# Substitutions in an antibody Fv directed at an Mth938-like domain-containing protein

The target is an Mth938-like domain-containing protein: MIDSYTFGRIVIDGETYTNDVIIFPNRVKDNWWRKEGHILNPEDLKEVSEESPEVLIVGKGANGRLTVPPETRDYIESQGVDLIVEKSDKATETYNEIKDKKKVVAAFHLTC

The starting Fv, with heavy (HC) and light (LC) chains each numbered sequentially, is: VH: QVQLQESGPGLVKPSETLSLTCTVSGFPVKYYYNHWVRQAPGKGLEWLGVIKPFGRTDYNTPFTSRLTISVDTSKNQFSLKLSSVTAADTAVYYCARAYTNALDHWGQGTLVTVSS VL: EIVLTQSPDFQSVTPKEKVTITCRASQSVRNRLHWYQQKPDQSPKLLIKHASTSASGIPSRFSGSGSGTDFTLTINSLEAEDAATYYCQQDGNDIWTFGQGTKLEIK

The predicted pose of the binder on its target:
């Protein structure tokens, strides 16, 4: 359950995170680092692929600055994963709506 | 255009290693599940194994001790090595790509005969 | 190992007829069942994925149904070019398997 999101801050099950995160069904990966800060590459999603979710939600940041290139979209979708890409405030709403209906992983860029 | 093409020797001696390469175009080999399947003459299809992104593999149970699947990302290729071959390993060998867990593109196939 | 058993092994059929091929799994594979067509001296071609979804470019006369352990491939109005061997394949676990094949001939 994401309790709140604002620029640079997300609260998940009562815990506050101030770096980018990946939310897995049973844990949160804090300090999610990407090879290219505003470009999502398949290498940044290795643990996501290992989880084998039904849905991957990508929060692009408050201003949508995180880019998901066609190659990365195809990498995820070729594994049978539904990819949802939204600004991080909308992505929070989508996560809370579907997390109990499907196996979801959500990757959040918290700032720009 | 997605394409796969098998290459390698068509004749291998018993007890030696069968080695094949699949050259791939139209997609980056490193980001897809890439499979080997074989078909003995007059027989059905037999799944051999898969190489997944970041080098992980699964092999069909009878082959776990003899089979190696590897990838060469710089050449956009993946390869099969099957050690200690016998006449039972004579087959047409196919490489194939999975998309959403179905084998949507296949190579032409290459016959490998194991004979003295 | 999940064993897939197809029925029949062989069938001689008349053009325009409806043809049904079955595939039974030894344990549930949910919808993780795919169908392939292989014409003589050719590579297999994907027809149906996930039990019932047609692959790109496949004629509408081909359809798939079923879930769990029992699956069916249907050809609603057989054409002469459909003479081939048909295989089911499962990916319900990490070890994939194919059915033994069903050969169709046209009378």
């Amino acid at each position: 359950m994401i309790d709140s999101y604002t620029f640079g801050r997300i609260v998940i099950d009562g815990e506050t995170y101030t770096n980018d995160v990946i939310i897995f069904p049973n844990r949160v990966k804090d300090n999610w680092w990407r090879k290219e800060g505003h470009i999502l590459n398949p290498e940044d999603l290795k643990e996501v692929s290992e989880e084998s979710p039904e849905v991957l939600i990508v929060g692009k940041g408050a201003n949508g600055r995180l880019t998901v290139p066609p190659e990365t979209r195809d990498y995820i979708e070729s594994q049978g994963v539904d990819l949802i890409v939204e600004k991080s405030d909308k992505a929070t709403e989508t996560y809370n709506e579907i997390k109990d209906k499907k196996k979801v992983v959500a990757a959040f860029h918290l700032t720009c | 255009q997605v394409q796969l093409q098998e290459s390698g020797p068509g004749l291998v001696k018993p007890s030696e290693t069968l080695s094949l390469t699949c050259t791939v175009s139209g997609f980056p080999v490193k980001y897809y599940y890439n499979h080997w399947v074989r078909q003995a003459p007059g027989k059905g299809l037999e799944w051999l194994g898969v190489i997944k992104p970041f080098g992980r593999t699964d092999y069909n149970t009878p082959f776990t001790s003899r089979l190696t699947i590897s990838v060469d990302t710089s050449k956009n290729q993946f390869s099969l090595k099957l050690s200690s071959v016998t006449a039972a390993d004579t087959a047409v060998y196919y490489c194939a790509r999975a998309y959403t867990n179905a084998l949507d593109h296949w190579g032409q196939g290459t016959l490998v005969t194991v004979s003295s | 190992e999940i064993v897939l058993t197809q029925s029949p092994d062989f069938q001689s059929v008349t053009p325009k007829e409806k043809v049904t091929i079955t595939c039974r799994a030894s344990q549930s594979v949910r919808n993780r069942l795919h169908w392939y067509q292989q014409k003589p001296d050719q590579s297999p071609k994907l027809l149906i994925k996930h039990a019932s979804t047609s692959a790109s470019g496949i004629p509408s006369r081909f359809s798939g149904s079923g879930s769990g352990t029992d699956f069916t491939l249907t050809i609603n109005s057989l054409e002469a070019e459909d003479a081939a061997t048909y295989y089911c394949q499962q990916d319900g676990n990490d070890i994939w398997t194919f059915g033994q094949g069903t050969k169709l001939e046209i009378k």

All structures and changes in binding described here are computational predictions rather than experimental observations.

## The heavy-chain loops and the target's Ser78–Gly80 segment

The first mutant has isoleucine in place of HC Pro53, lysine in place of HC Arg56 and histidine in place of HC Thr100. It is predicted to bind far worse than the starting design, which remains the current lead. Originally, the proline rests against target Tyr75, the arginine grazes target Glu50, and the threonine lies against target Gly80 while forming a backbone-to-backbone hydrogen bond with target Ser78. The mutant cannot be placed reliably, so its contacts are unknown.

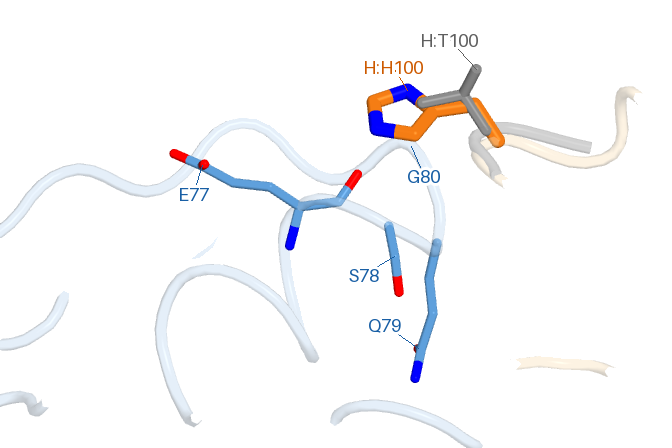
Histidine in place of HC Thr100, overlaid on the earlier pose, with the old side chain gray, the new one orange and target Glu77 to Gly80 blue. In every panel, a dashed line is a polar contact in that particular model; the text counts only contacts that most of the models share.

With lysine in place of HC Pro28, asparagine in place of HC Thr100 and serine in place of LC Asp91, computed binding goes up. Whereas the proline only brushes target Glu71, the longer, positively charged lysine packs against it and forms a salt bridge. The asparagine preserves the threonine's contacts, and LC position 91 has no stable target contact before or after. The salt bridge is a plausible cause, although it is not tested alone. All three substitutions pass into the current lead.

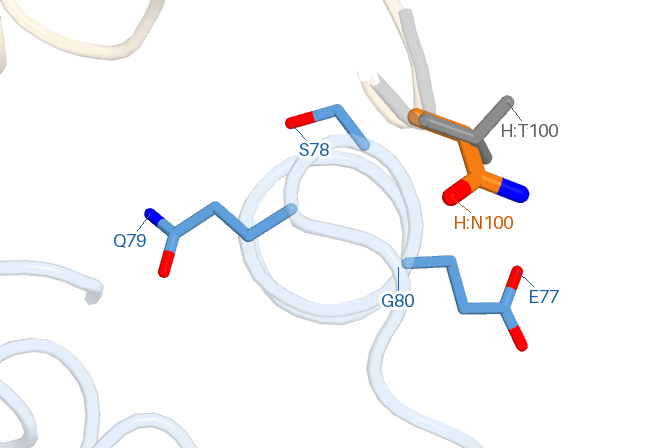
Asparagine in place of HC Thr100, beside target Glu77 to Gly80.

## The surface around target Glu71, Asp74 and Tyr75

Tyrosine in place of HC Lys30, histidine in place of HC Pro53 and asparagine in place of HC Tyr99 give a mutant that scores far below the current lead. In the lead, HC Lys30 forms a salt bridge with target Glu43, while HC Tyr99 hydrogen-bonds to target Asp74 and packs against Asp74, Glu77 and Ser78. Asparagine may be too small to cover this stretch of helix, but no dependable pose emerges.

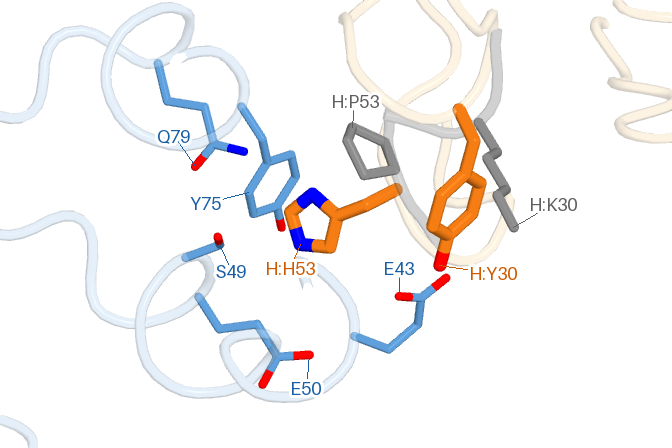
Histidine in place of HC Pro53 and tyrosine in place of HC Lys30, overlaid on the earlier pose near target Glu43 and Tyr75.

The next mutant combines histidine in place of HC Lys28, asparagine in place of HC Tyr99 and glutamine in place of HC Asn101, and is expected to be a much weaker binder. HC Asn101 only skims target Ser78 and Gln79, so losing the lysine's charge and the tyrosine's ring seems the likelier cause. The new contacts are uncertain.

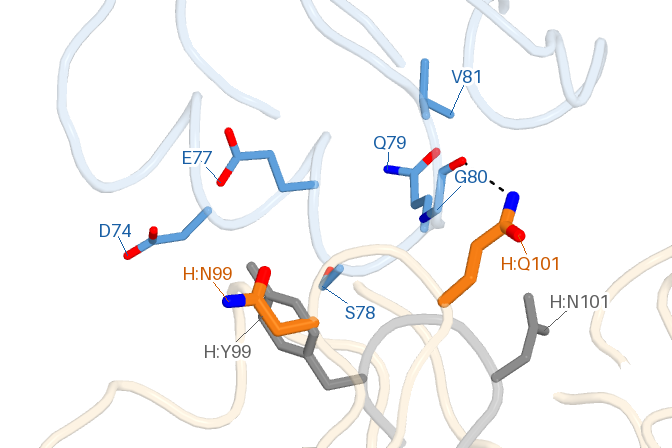
Asparagine in place of HC Tyr99 and glutamine in place of HC Asn101, near target Asp74, Ser78 and Gln79.

With serine in place of HC Lys28, isoleucine in place of HC Tyr99 and asparagine in place of LC Ser91, computed binding goes down sharply. The pose is unresolved, but serine cannot form a salt bridge with target Glu71, and isoleucine has no hydroxyl to offer target Asp74. LC Ser91 has no lasting contact to lose.

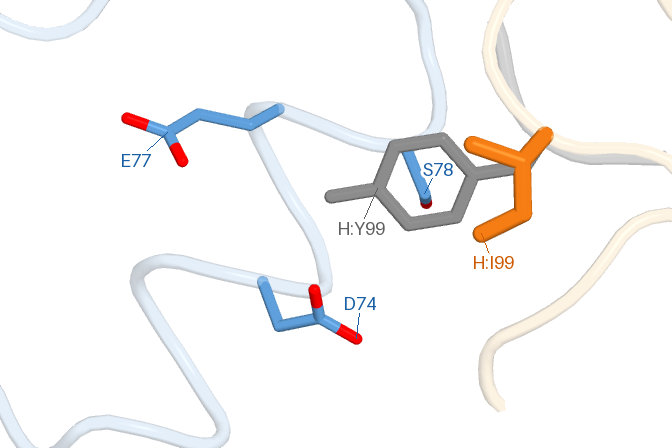
Isoleucine in place of HC Tyr99, overlaid on the earlier pose near target Asp74, Glu77 and Ser78.

A mutant carrying serine in place of HC Lys28, glutamate in place of HC Arg56 and glutamine in place of HC Tyr99 greatly underperforms in silico. Besides the aromatic ring, it removes positive charges near target Glu71 and Glu50. The added glutamate might also repel this acidic surface, though there is no reliable structure to show it.

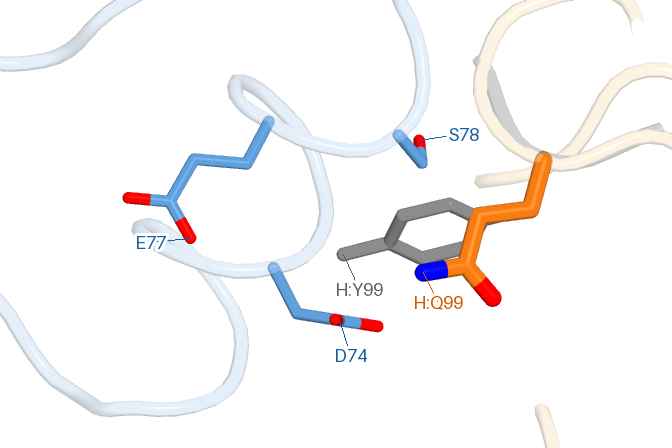
Glutamine in place of HC Tyr99, overlaid on the earlier pose near target Asp74, Glu77 and Ser78.

Arginine in place of HC Lys28, phenylalanine in place of HC Tyr32 and glutamine in place of HC Pro53 yield a mutant predicted to bind far worse. Its placement is uncertain even with HC Tyr99 intact. In the current lead, HC Tyr32 hydrogen-bonds to target Asp74 and leans on Ser78. Phenylalanine lacks the hydroxyl, while glutamine may disturb the fit against target Tyr75.

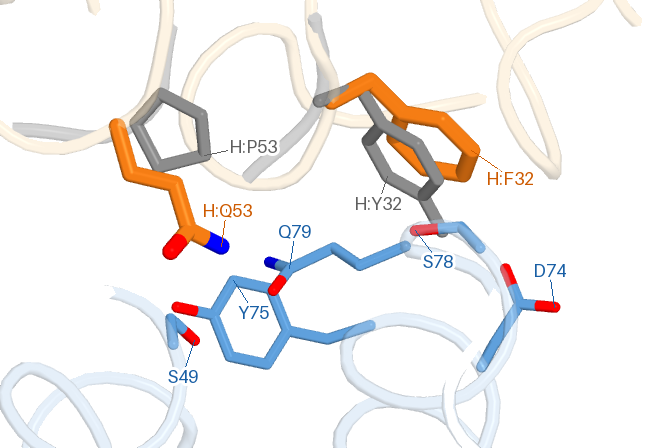
Phenylalanine in place of HC Tyr32 and glutamine in place of HC Pro53, overlaid on the earlier pose near target Asp74, Tyr75 and Ser78.

With histidine in place of HC Lys28 and lysine in place of both HC Tyr99 and HC Asn100, the design scores far below the current lead. The original residues engage the target from Glu71 to Gly80, whereas their replacements cannot be positioned with confidence. Adding positive charge near target Asp74 and Glu77 apparently does not compensate for what is removed.

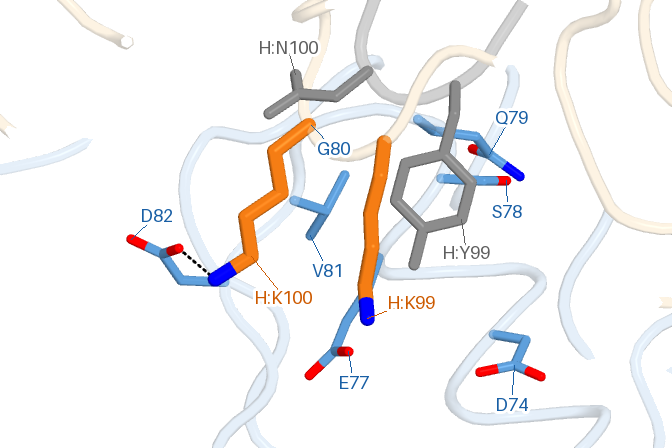
Lysine in place of both HC Asn100 and HC Tyr99, near target Asp74, Glu77, Ser78 and Gly80.

Asparagine in place of HC Tyr32, phenylalanine in place of HC Pro53 and glutamine in place of HC Tyr99 send computed binding steeply down. Both tyrosines that bond to target Asp74 are gone, and no clear pose remains. The amides can donate hydrogen bonds but probably lack the rings' reach, and phenylalanine may crowd target Tyr75.

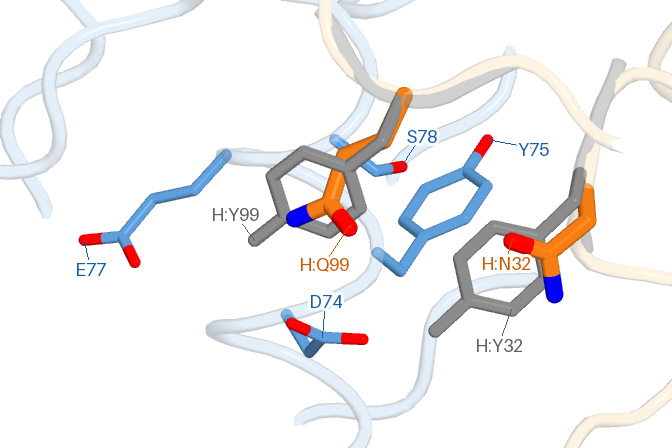
Glutamine in place of HC Tyr99 and asparagine in place of HC Tyr32, overlaid on the earlier pose near target Asp74 and Ser78.

The mutant with serine in place of HC Lys28, alanine in place of HC Tyr31 and asparagine in place of HC Tyr99 is expected to be a far weaker binder. In the current lead, HC Tyr31 nestles among target Pro42, Glu43, Glu71 and Tyr75 and hydrogen-bonds to Glu43. Alanine could hardly fill that space, although its share of the loss and the new geometry are both unknown.

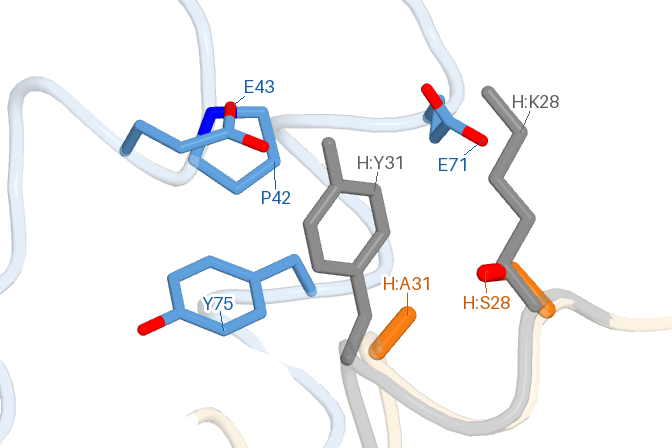
Alanine in place of HC Tyr31 and serine in place of HC Lys28, overlaid on the earlier pose near target Pro42, Glu43, Glu71 and Tyr75.

Serine in place of HC Lys28, combined with isoleucine in place of both HC Tyr99 and HC Asn100, underperforms heavily in silico. No trustworthy pose results. Isoleucine at HC position 100 could in principle keep the backbone bond to target Ser78, but the side chains that pair with target Glu71 and Asp74 at the other two positions are missing.

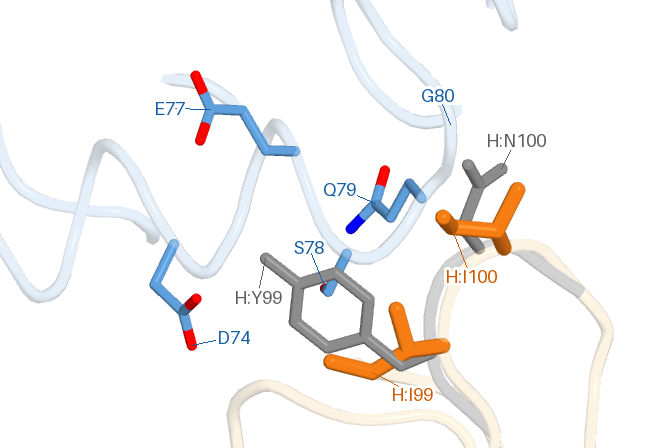
Isoleucine in place of both HC Asn100 and HC Tyr99, overlaid on the earlier pose near target Asp74, Ser78 and Gly80.

With serine in place of both HC Lys30 and HC Tyr99, and isoleucine in place of HC Tyr32, the Fv is predicted to bind much worse. It gives up the charge facing target Glu43 and both rings at target Asp74 and Ser78. The smaller replacements probably leave that helix poorly covered, though their positions are undetermined.

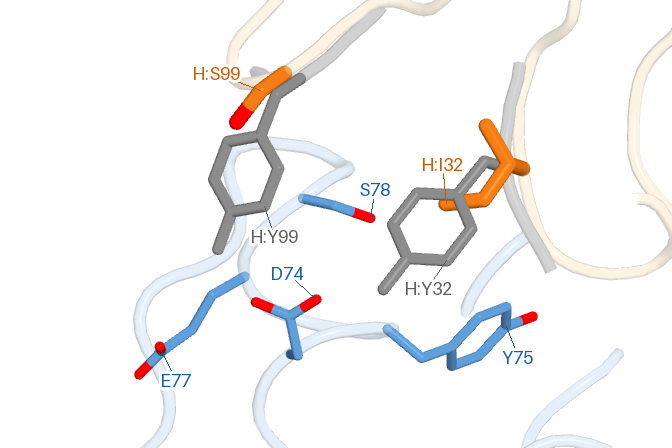
Serine in place of HC Tyr99 and isoleucine in place of HC Tyr32, overlaid on the earlier pose near target Asp74 and Ser78.

## The patch around target Pro42 and Glu43

Arginine in place of HC Lys30, tyrosine in place of HC Phe54 and glutamate in place of HC Tyr99 produce a mutant that scores far below the current lead. The first two are conservative changes, to the lysine paired with target Glu43 and the ring lying on target Glu43 and Lys46. The third would bring a negative charge near target Asp74 and seems more disruptive, but the complex is too uncertain to confirm this.

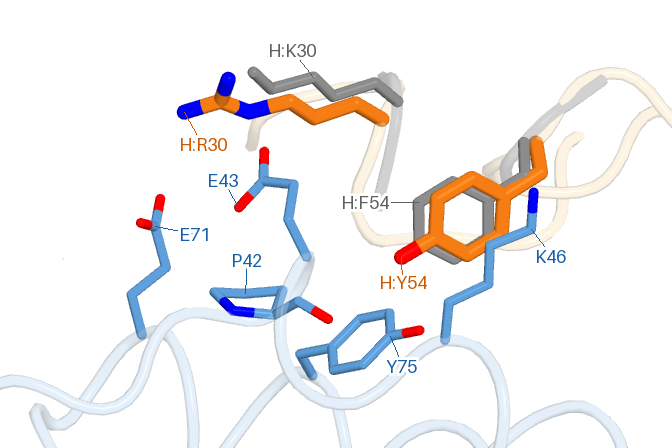
Tyrosine in place of HC Phe54 and arginine in place of HC Lys30, overlaid on the earlier pose near target Glu43 and Lys46.

With leucine in place of HC Lys30, leucine in place of LC Gly92 and arginine in place of LC Ile95, computed binding goes up sharply. The salt bridge to target Glu43 disappears, and none of the new residues touches the target consistently. HC Phe54, however, gains packing against target Pro42 and Tyr75. The loops may settle differently, but the contacts do not reveal which substitution is responsible. This mutant becomes the current lead.

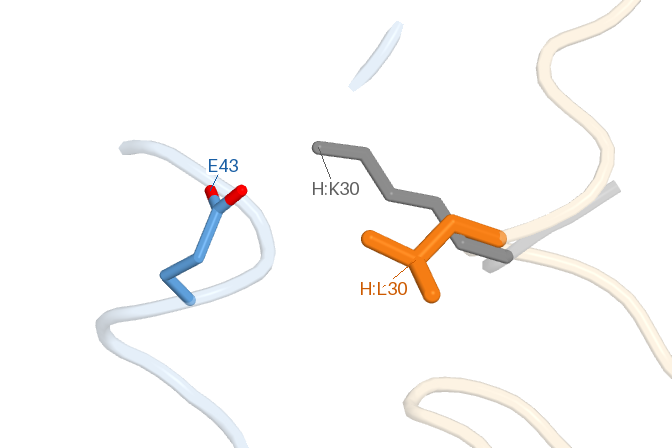
Leucine in place of HC Lys30, shown with target Glu43.

A mutant with glutamate in place of HC Tyr31, arginine in place of HC Tyr32 and lysine in place of HC Tyr99 is expected to be a much weaker binder. The rings that hydrogen-bond to target Glu43 and Asp74 all become flexible, charged side chains with no well-defined placement. Charge pairing seems a poor replacement for their packing, and the glutamate may repel target Glu43 and Glu71.

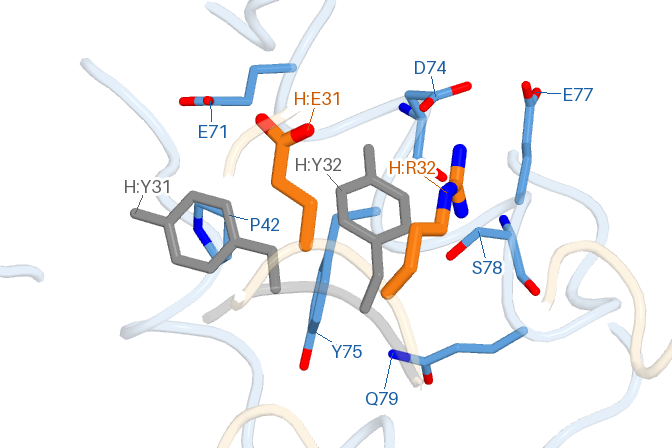
Glutamate in place of HC Tyr31 and arginine in place of HC Tyr32, overlaid on the earlier pose near target Pro42, Glu71 and Asp74.

## The CDR3 loops and the helix end at target Gln79

Proline in place of HC Asn100, phenylalanine in place of HC Leu103 and glycine in place of LC Asn93 give a mutant predicted to bind far worse. Of the original residues, only HC Asn100 contacts the target steadily, at Ser78 and Gly80. Proline restricts the backbone and lacks an amide hydrogen, so it may disrupt the bond to target Ser78, although the mutant's pose is unreliable.

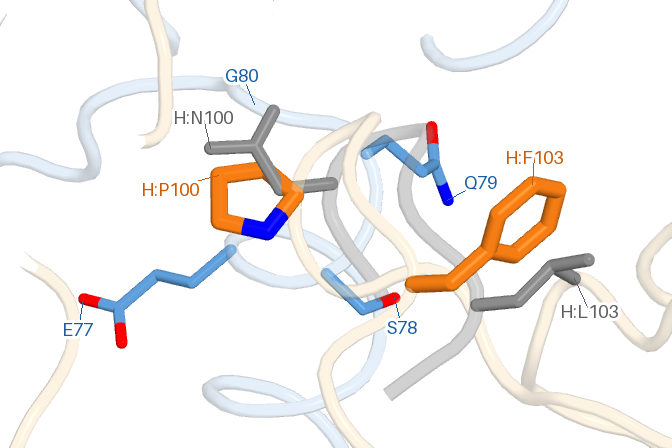
Proline in place of HC Asn100 and phenylalanine in place of HC Leu103, shown with target Glu77 to Gly80.

With isoleucine in place of HC Tyr33, glycine in place of HC Ala102 and leucine in place of LC Trp96, the mutant outperforms the current lead in silico. Isoleucine rests against target Gln79 as the tyrosine does, and the other two positions lack stable target contacts before and after. HC Tyr99 loses its packing against target Glu77. These contacts do not explain the gain. All three substitutions are kept.

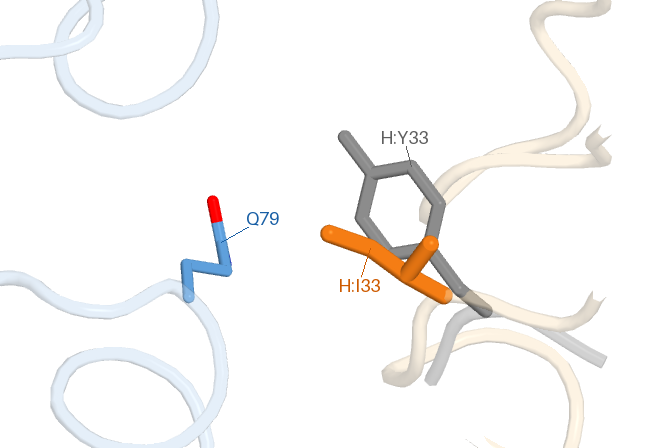
Isoleucine in place of HC Tyr33, beside target Gln79.

## The interface as a whole

This last mutant is the best design overall, with a confidently modelled interface, and is predicted to bind far better than the starting Fv. Its sequence is: VH: QVQLQESGPGLVKPSETLSLTCTVSGFKVLYYINHWVRQAPGKGLEWLGVIKPFGRTDYNTPFTSRLTISVDTSKNQFSLKLSSVTAADTAVYYCARAYNNGLDHWGQGTLVTVSS VL: EIVLTQSPDFQSVTPKEKVTITCRASQSVRNRLHWYQQKPDQSPKLLIKHASTSASGIPSRFSGSGSGTDFTLTINSLEAEDAATYYCQQSLNDRLTFGQGTKLEIK

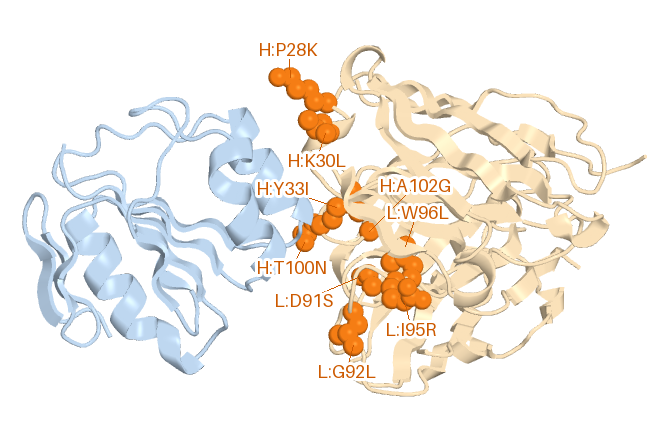
The final complex, with the target pale blue, the binder pale orange and side chains that differ from the start as orange spheres.

The predictions favor an aromatic heavy-chain core. HC Tyr31 hydrogen-bonds to target Glu43 and, with HC Phe54, covers target Pro42, Glu43 and Tyr75, while compact HC Pro53 also meets target Tyr75. HC Tyr32 and HC Tyr99 supply hydrogen bonds to target Asp74 and packing against Ser78. At the edges, positive side chains suit the target's glutamates: in the final model, HC Lys28 forms a salt bridge with target Glu71, and HC Arg56 with target Glu50. HC position 100 keeps its backbone bond to target Ser78 with threonine or asparagine, and HC position 33 accepts tyrosine or isoleucine against target Gln79. The salt bridge from HC position 30 appears dispensable.

The predictions disfavor every tested combination that replaces HC Tyr31, Tyr32, Pro53, Phe54 or Tyr99, or puts proline at HC position 100. Since no substitution is tested alone, these are cautions about combinations. The favored course is to preserve the core and vary its surroundings, including LC positions that make no steady contact with the target.